A minibinder for a Bdellovibrio RNA-binding protein

The target was an RNA-binding protein from an unclassified Bdellovibrio, possibly a single domain of it.

Target sequence: MSEVKPHIVRRTKTIDEVPKSFQGNLPKEQVVEDLKNRIEGLLKMIVEDSNDVGISVVQGERTTVFAVSCQRHNIARILGRKGKTIDAIRTLVTSVTGRYGFRAVVEVPYFEEVKISE

Starting binder sequence: MSPEERSMRRVYEEAKKYAPEGEWVLMSIPKDPKDPNSPDYARAFGGSFKTKEAAEAAAKKAKEIYGKALRFVPVKFPPKPQ

Predicted structure:
């Protein structure tokens, strides 16, 4: 009968478990699911109401879409000042998916209050 | 240039970065645009699809996610003004 040993949680910025063979060995569907969960985890840490944030996948032939959902009051935190936060997430996504040979984009919700001419 | 042509040019400029000619892309269009002088604010909603049927399935999924504010229209790339 064994006791549960203390865990030293050694994660980078991503919260989900990462298999040792992450690099170059995973099927695309697993990479997409892992990346979805990691992006979601990061966004949940950024916003005040983490239960408001979700990610859905729209799978295209050449491009995977990570579609962020949230309410209006969380969008500014997700975008960050001058869009820098979401752009950093997009850069990380591009780096990961490029290594695995596919393209992905991150889409955010549209909120109608802003005139398009800006 | 008409508002429709302006919207289609925007979709073209956005989607040309990833969509081969002859494939399908999604346009996202606000249901209730705030600018009374623009009939639509069509944007490319990421991704390209080899068939119309694949684009329609993706449009259905995108509608499940964002359909409160947006409608999604599959179009063959490059888009044509109407």
């Amino acid at each position: 009968m064994s006791e549960v040993k203390p865990h030293i949680v050694r994660r980078t910025k991503t919260i989900d478990e990462v298999p040792k063979s992450f690099q170059g060995n995973l099927p695309k569907e697993q990479v997409v699911e892992d990346l979805k969960n990691r992006i979601e985890g990061l966004l949940k840490m950024i916003v005040e109401d983490s239960n408001d944030v979700g990610i859905s996948v729209v799978q295209g032939e050449r491009t995977t879409v990570f579609a962020v959902s949230c309410q209006r009051h969380n969008i500014a935190r997700i975008l960050g000042r001058k869009g820098k936060t979401i752009d950093a997430i997009r850069t990380l996504v591009t780096s990961v998916t490029g290594r695995y040979g596919f393209r992905a984009v991150v889409e955010v919700p549209y909120f109608e209050e802003v005139k398009i001419s800006e | 240039m008409s508002p429709e042509e302006r919207s289609m040019r925007r979709v073209y400029e956005e989607a040309k970065k990833y969509a081969p000619e002859g494939e399908w892309v999604l346009m996202s269009i606000p249901k209730d645009p705030k600018d009374p002088n623009s009939p639509d604010y069509a944007r490319a909603f990421g991704g390209s699809f080899k068939t119309k049927e694949a684009a329609e399935a993706a449009a259905k999924k995108a509608k499940e996610i964002y359909g409160k504010a947006l409608r999604f229209v599959p179009v063959k790339f490059p888009p044509k003004p109407q």

All structures and effects on binding described here were predicted by computation, not measured.

Design 1. Binder tyrosine 18 was changed to tryptophan and proline 20 to tyrosine. The helical Tyr18 had rested against target Arg103, while Pro20, in a loop, grazed target Arg62. The modelled interaction got much weaker. No reliable binding arrangement emerged, perhaps because one or both larger rings lacked room.

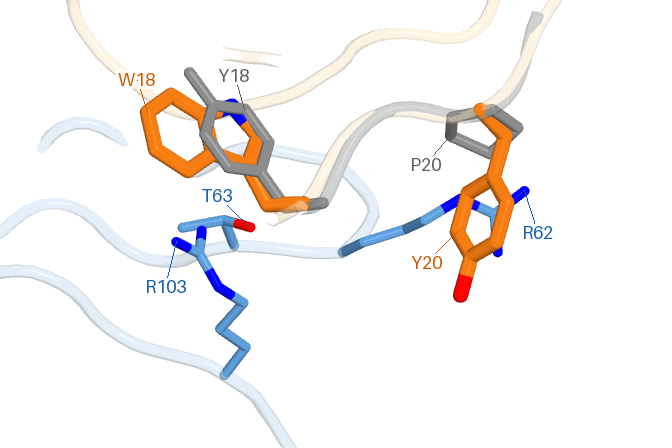
Tyrosine 18 to tryptophan and proline 20 to tyrosine, overlaid on the earlier pose near target Arg62, Thr63 and Arg103, with old side chains gray, new ones orange and target residues blue. Dashes in these pictures mark polar contacts in a single prediction; the text goes by what most predictions agree on, which may be fewer bonds.

Design 2. Binder lysine 34, a loop residue lying against target Glu112, became glutamate, and alanine 62, in the second helix and brushing target Val58, became lysine. A large predicted loss followed, with the binder's placement uncertain. Glu34 may have repelled target Glu112, or Lys62 may have been too long and charged for its hydrophobic neighbor.

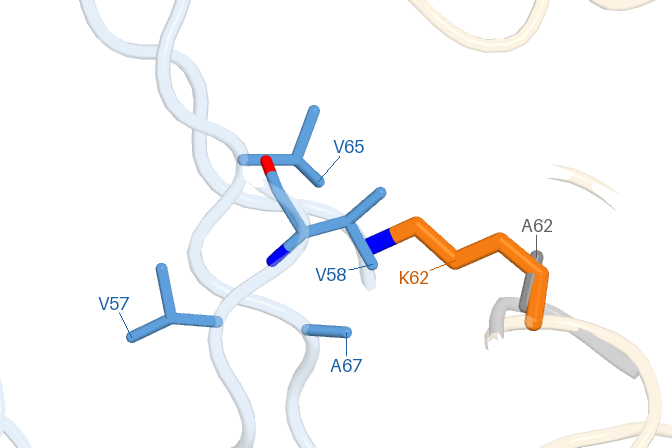
Alanine 62 to lysine, overlaid on the earlier pose near target Val58, Val65 and Ala67.

Design 3. The mutations were proline 30 to glutamate and alanine 62 to serine. Binder Pro30, in the first strand, had lain against target Tyr110, and Ala62 skimmed target Val58. The modelled interaction weakened sharply, leaving no dependable pose. Proline stacks well on aromatic rings, a contact glutamate would probably reproduce poorly, though Ser62 could also have contributed.

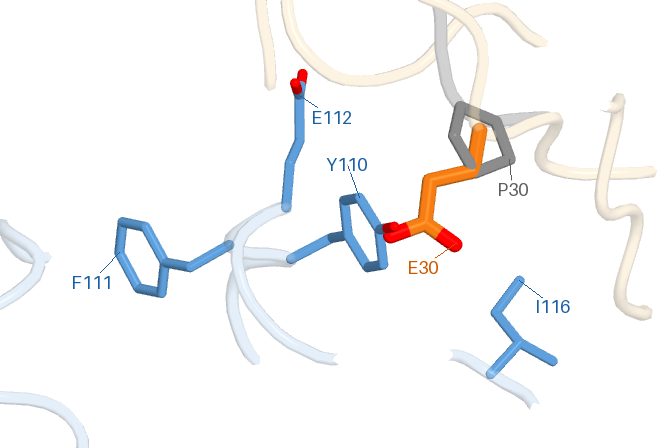
Proline 30 to glutamate, overlaid on the earlier pose near target Tyr110 and Glu112.

Design 4. Binder proline 20, at the fringe of target Arg62, was changed to glutamate, and proline 30, against target Tyr110, to valine. The predicted loss was large. The complex could not be modelled confidently; removing the prolines may have loosened the backbone or cost the ring contact.

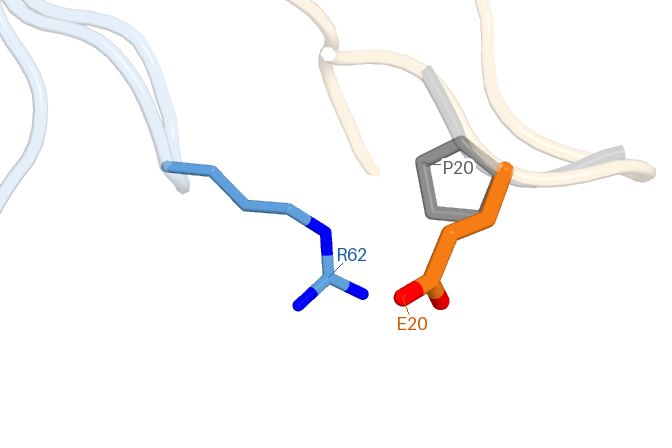
Proline 20 to glutamate, overlaid on the earlier pose beside target Arg62.

Design 5. Binder tyrosine 18, against target Arg103, became phenylalanine. The modelled interaction was essentially unchanged, and the starting design remained the incumbent. Phe18 kept the contact, suggesting that the hydroxyl was dispensable.

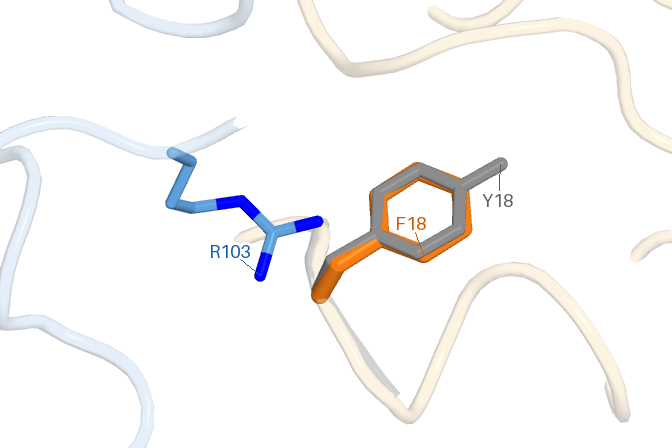
Tyrosine 18 to phenylalanine beside target Arg103, with the old binder overlaid on the new pose.

Design 6. One binder loop received glycine 47 to tyrosine, serine 48 to tyrosine and lysine 50 to histidine. Gly47 had lightly touched target Thr63 and Arg103, and Ser48 the target's Glu61–Thr63 loop. Lys50 lay against target Glu61, near the like-charged Arg62. The modelled interaction became far weaker, with no trustworthy pose. The added rings plausibly crowded the target loop.

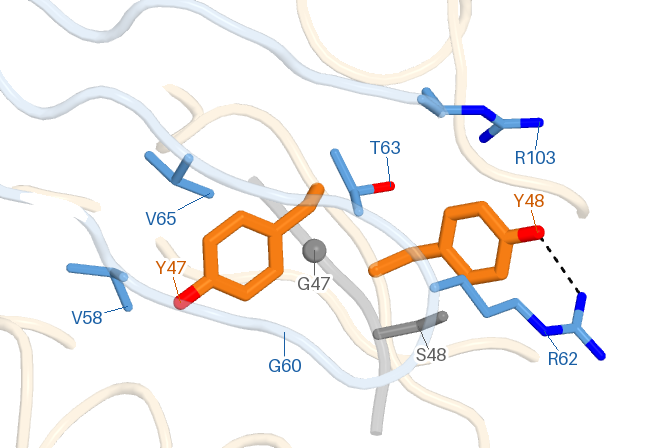
Glycine 47 to tyrosine and serine 48 to tyrosine near target Arg62, Thr63 and Arg103.

Design 7. Binder alanine 58, in the second helix and just reaching target Val58, was changed to serine. This brought a predicted gain and a new incumbent. Ser58 still only grazed the valine, so its own contacts did not explain the result. Elsewhere, binder Lys34 formed a salt bridge with target Glu113, and binder Phe49 and Tyr66 reached target Glu61 and Glu107, respectively. Binder Lys61 left target Val58.

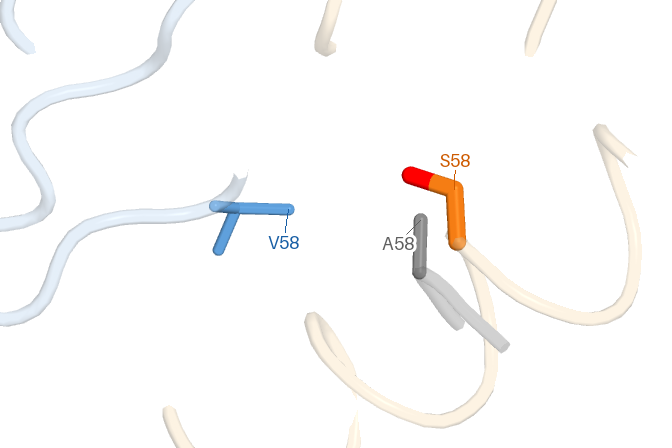
Alanine 58 to serine beside target Val58.

Design 8. The mutation of tyrosine 18 to phenylalanine, at the contact with target Arg103, was repeated on the Ser58 incumbent. There was no appreciable predicted change, and it was set aside. Either ring apparently served for packing against the arginine.

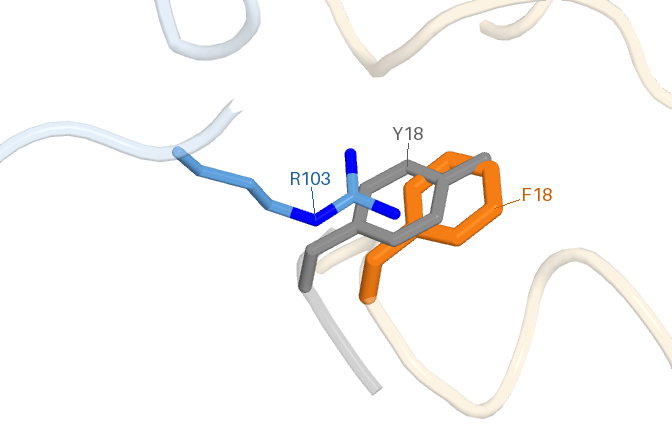
Tyrosine 18 to phenylalanine beside target Arg103.

Design 9. Binder glycine 47, near target Thr63 and Arg103, became aspartate, and lysine 50, which touched target Glu61 and made a backbone hydrogen bond to it, became glutamate. The outcome was a large predicted loss, without a convincing pose. Reversing the charge beside target Glu61 may have caused repulsion, and position 47 may have had no space for a side chain.

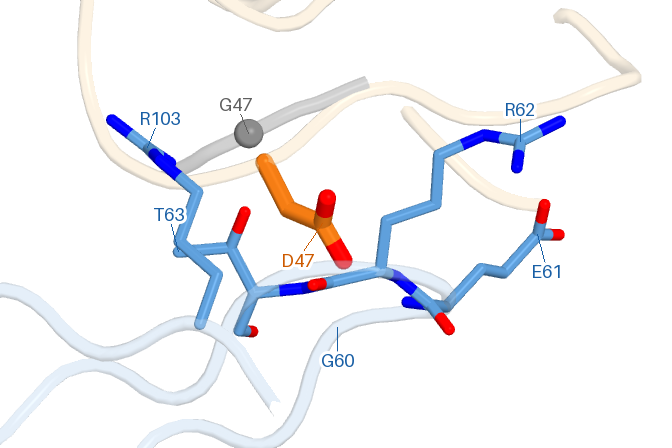
Glycine 47 to aspartate, overlaid on the earlier pose near target Glu61, Thr63 and Arg103.

Design 10. The mutations were tyrosine 18 to lysine, proline 33 to tyrosine and alanine 69 to isoleucine. Binder Tyr18 had met target Arg103; of the two loop residues, Pro33 made no lasting contact and Ala69 touched target Tyr110. The modelled interaction got much weaker, and the pose was unresolved. A positive charge beside the arginine, or extra bulk against the tyrosine, could have been responsible.

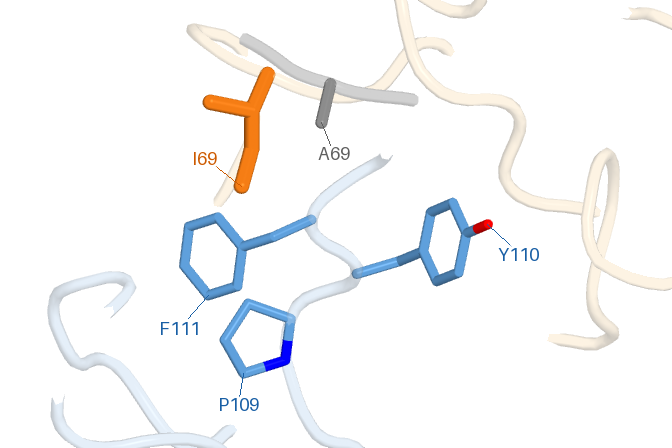
Alanine 69 to isoleucine near target Pro109, Tyr110 and Phe111.

Design 11. Binder proline 20 became serine, glutamate 23 became aspartate and lysine 34 became tyrosine. Pro20 had grazed target Arg62, with which Glu23, in the first strand, formed a salt bridge. Lys34 touched target Glu112 and paired with Glu113. A steep predicted loss left no credible complex. The shorter aspartate may have fallen short of the arginine, while tyrosine could not replace the lysine's charge.

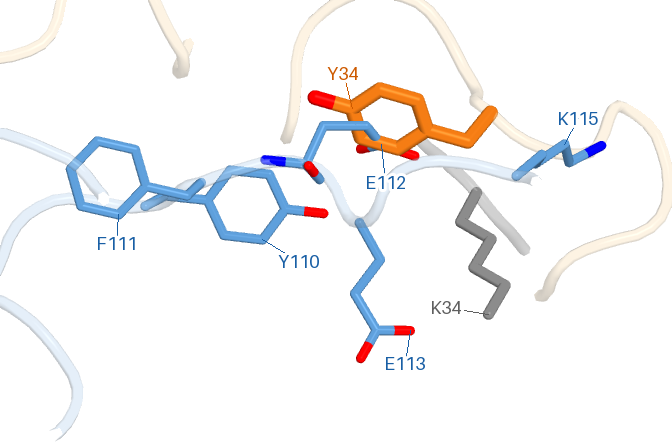
Lysine 34 to tyrosine, overlaid on the earlier pose near target Glu112 and Glu113.

Design 12. Binder aspartate 32, a loop residue in slight contact with target Glu112, was changed to asparagine. The modelled interaction held about level, so the incumbent stayed. The neutral amide packed against target Glu112 and hydrogen-bonded to it, and binder Lys61 regained target Val58. Loss of binder Lys34's salt bridge to target Glu113 may have offset these contacts.

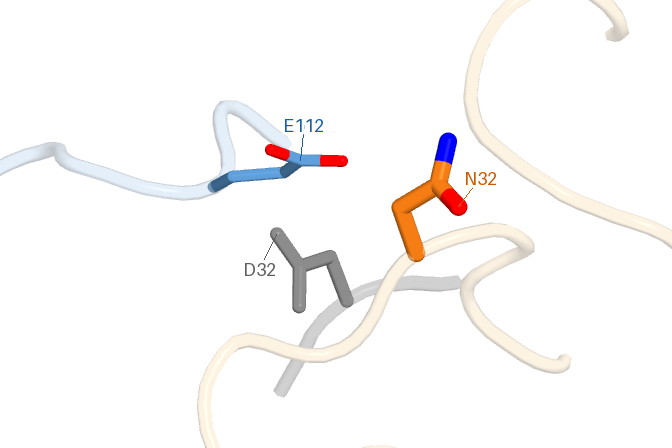
Aspartate 32 to asparagine beside target Glu112.

Design 13. Tyrosine 18 to phenylalanine and aspartate 32 to asparagine were combined with serine 48 to glutamate. Binder Tyr18 had contacted target Arg103, Asp32 had skimmed target Glu112, and Ser48 had hydrogen-bonded to target Arg62. The modelled interaction got stronger, and all three entered the incumbent. Glu48 nestled against the target loop, hydrogen-bonding to the backbone of Glu61, Arg62 and Thr63 and to the Thr63 side chain. Phe18 added a backbone hydrogen bond to target Arg62 and Asn32 bonded to target Glu112, while Phe49 left target Glu61. A carboxylate suits a loop's backbone amides, and the other mutations had been neutral singly, so Glu48 was a likely contributor, although it was never tested alone.

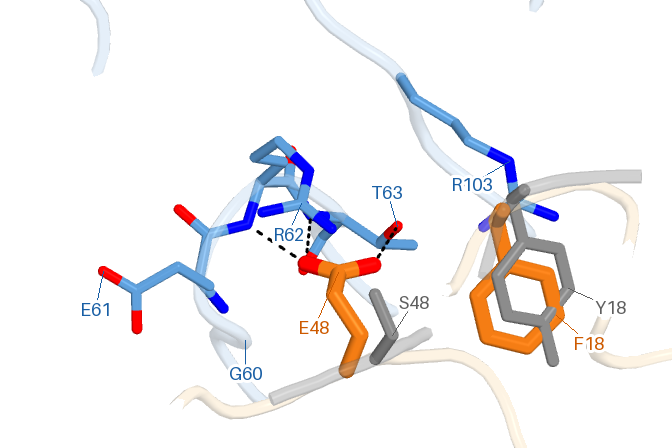
Serine 48 to glutamate and tyrosine 18 to phenylalanine with target Gly60–Thr63 and Arg103.

Design 14. Binder proline 20 was changed to isoleucine, glutamate 23 to leucine and lysine 34 to serine. Pro20 had bordered target Arg62, and Glu23 and Lys34 had formed salt bridges with target Arg62 and Glu113, respectively. The predicted loss was severe, and no pose was well supported. Removing the charge pairs offered one explanation, and losing the rigid proline another.

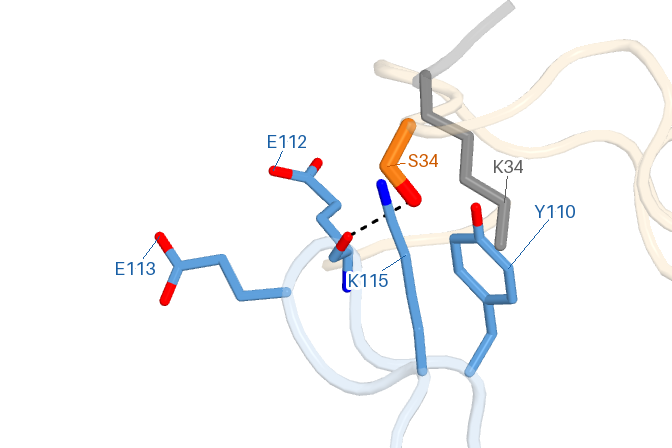
Lysine 34 to serine near target Glu112 and Glu113.

Design 15. Binder glycine 46, whose backbone hydrogen-bonded to target Arg103, became tyrosine, and lysine 50, against target Glu61, became serine. The modelled interaction was greatly weakened. The binder sat differently, with Tyr46 on target Val58 and Ala67 and Ser50 hydrogen-bonded to target Glu61. The ring perhaps could not fit the original arrangement, and the new contacts evidently did not compensate.

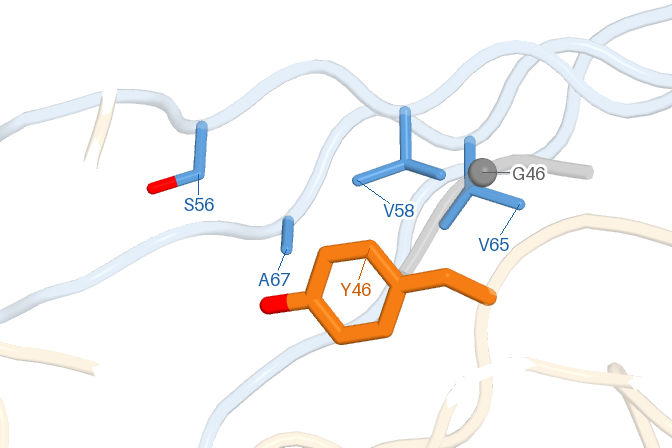
Glycine 46 to tyrosine near target Val58 and Ala67, with the old binder overlaid on the new pose.

Design 16. Two binder loop residues changed, alanine 44 to histidine and phenylalanine 49 to tyrosine. Ala44 had no persistent target contact, and Phe49 covered target Gly60. A predicted gain made this the incumbent. His44 brushed target Glu107, and Tyr49 stayed on Gly60. Binder Phe18 extended its packing to target Thr63 and Val105, and binder Lys50 formed a salt bridge with target Glu61. The benefit may have been indirect and could not be assigned to either mutation.

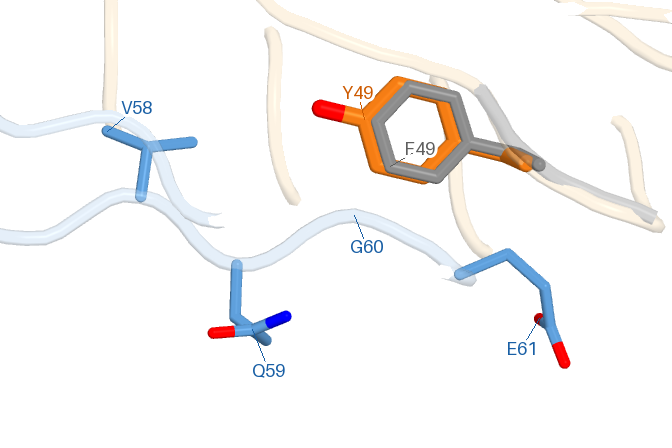
Phenylalanine 49 to tyrosine beside target Val58–Glu61.

Design 16 was the best overall, carrying Phe18, Asn32, His44, Glu48, Tyr49 and Ser58. Its modelled interaction was far stronger than that of the starting design, and its interface was predicted with confidence.

Final binder sequence: MSPEERSMRRVYEEAKKFAPEGEWVLMSIPKNPKDPNSPDYARHFGGEYKTKEAAEASAKKAKEIYGKALRFVPVKFPPKPQ

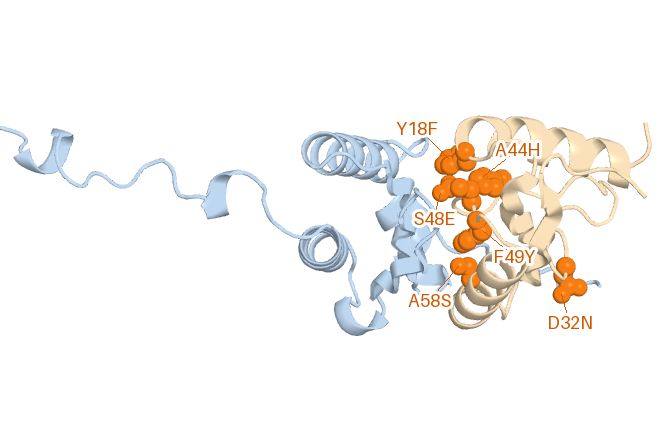
The final complex, with the target pale blue, the binder pale orange and the side chains that differed from the start as orange spheres.

Around the target's Gly60–Thr63 loop, the predictions favored binder glutamate at 48, bonded to the loop backbone and paired with target Arg103. They also favored an aromatic ring at 49 over target Gly60, lysine at 50 opposite target Glu61 and glutamate at 23 opposite target Arg62. Phenylalanine or tyrosine at 18 suited target Arg103, and serine was preferred to alanine at 58.

Along the target's strands and the following loop, the final model relied on binder Ile65 against target Ser56 and Ala67, and on Tyr66, which packed on target Ala67, Val68, Val108 and Pro109 and hydrogen-bonded to the target backbone. Binder Phe45 and Gly46 met target Glu107. Nonpolar Pro30, Ala69 and Leu70 surrounded target Tyr110, and the amide of Asn32 complemented target Glu112.

The predictions disfavored designs that added side chains at binder glycines 46 or 47, replaced prolines 20 or 30 or alanine 62, altered Glu23, removed the positive charge at 34 or 50, or put tryptophan or lysine at 18. Each of these came with other mutations, so the warnings rest on combinations rather than isolated effects.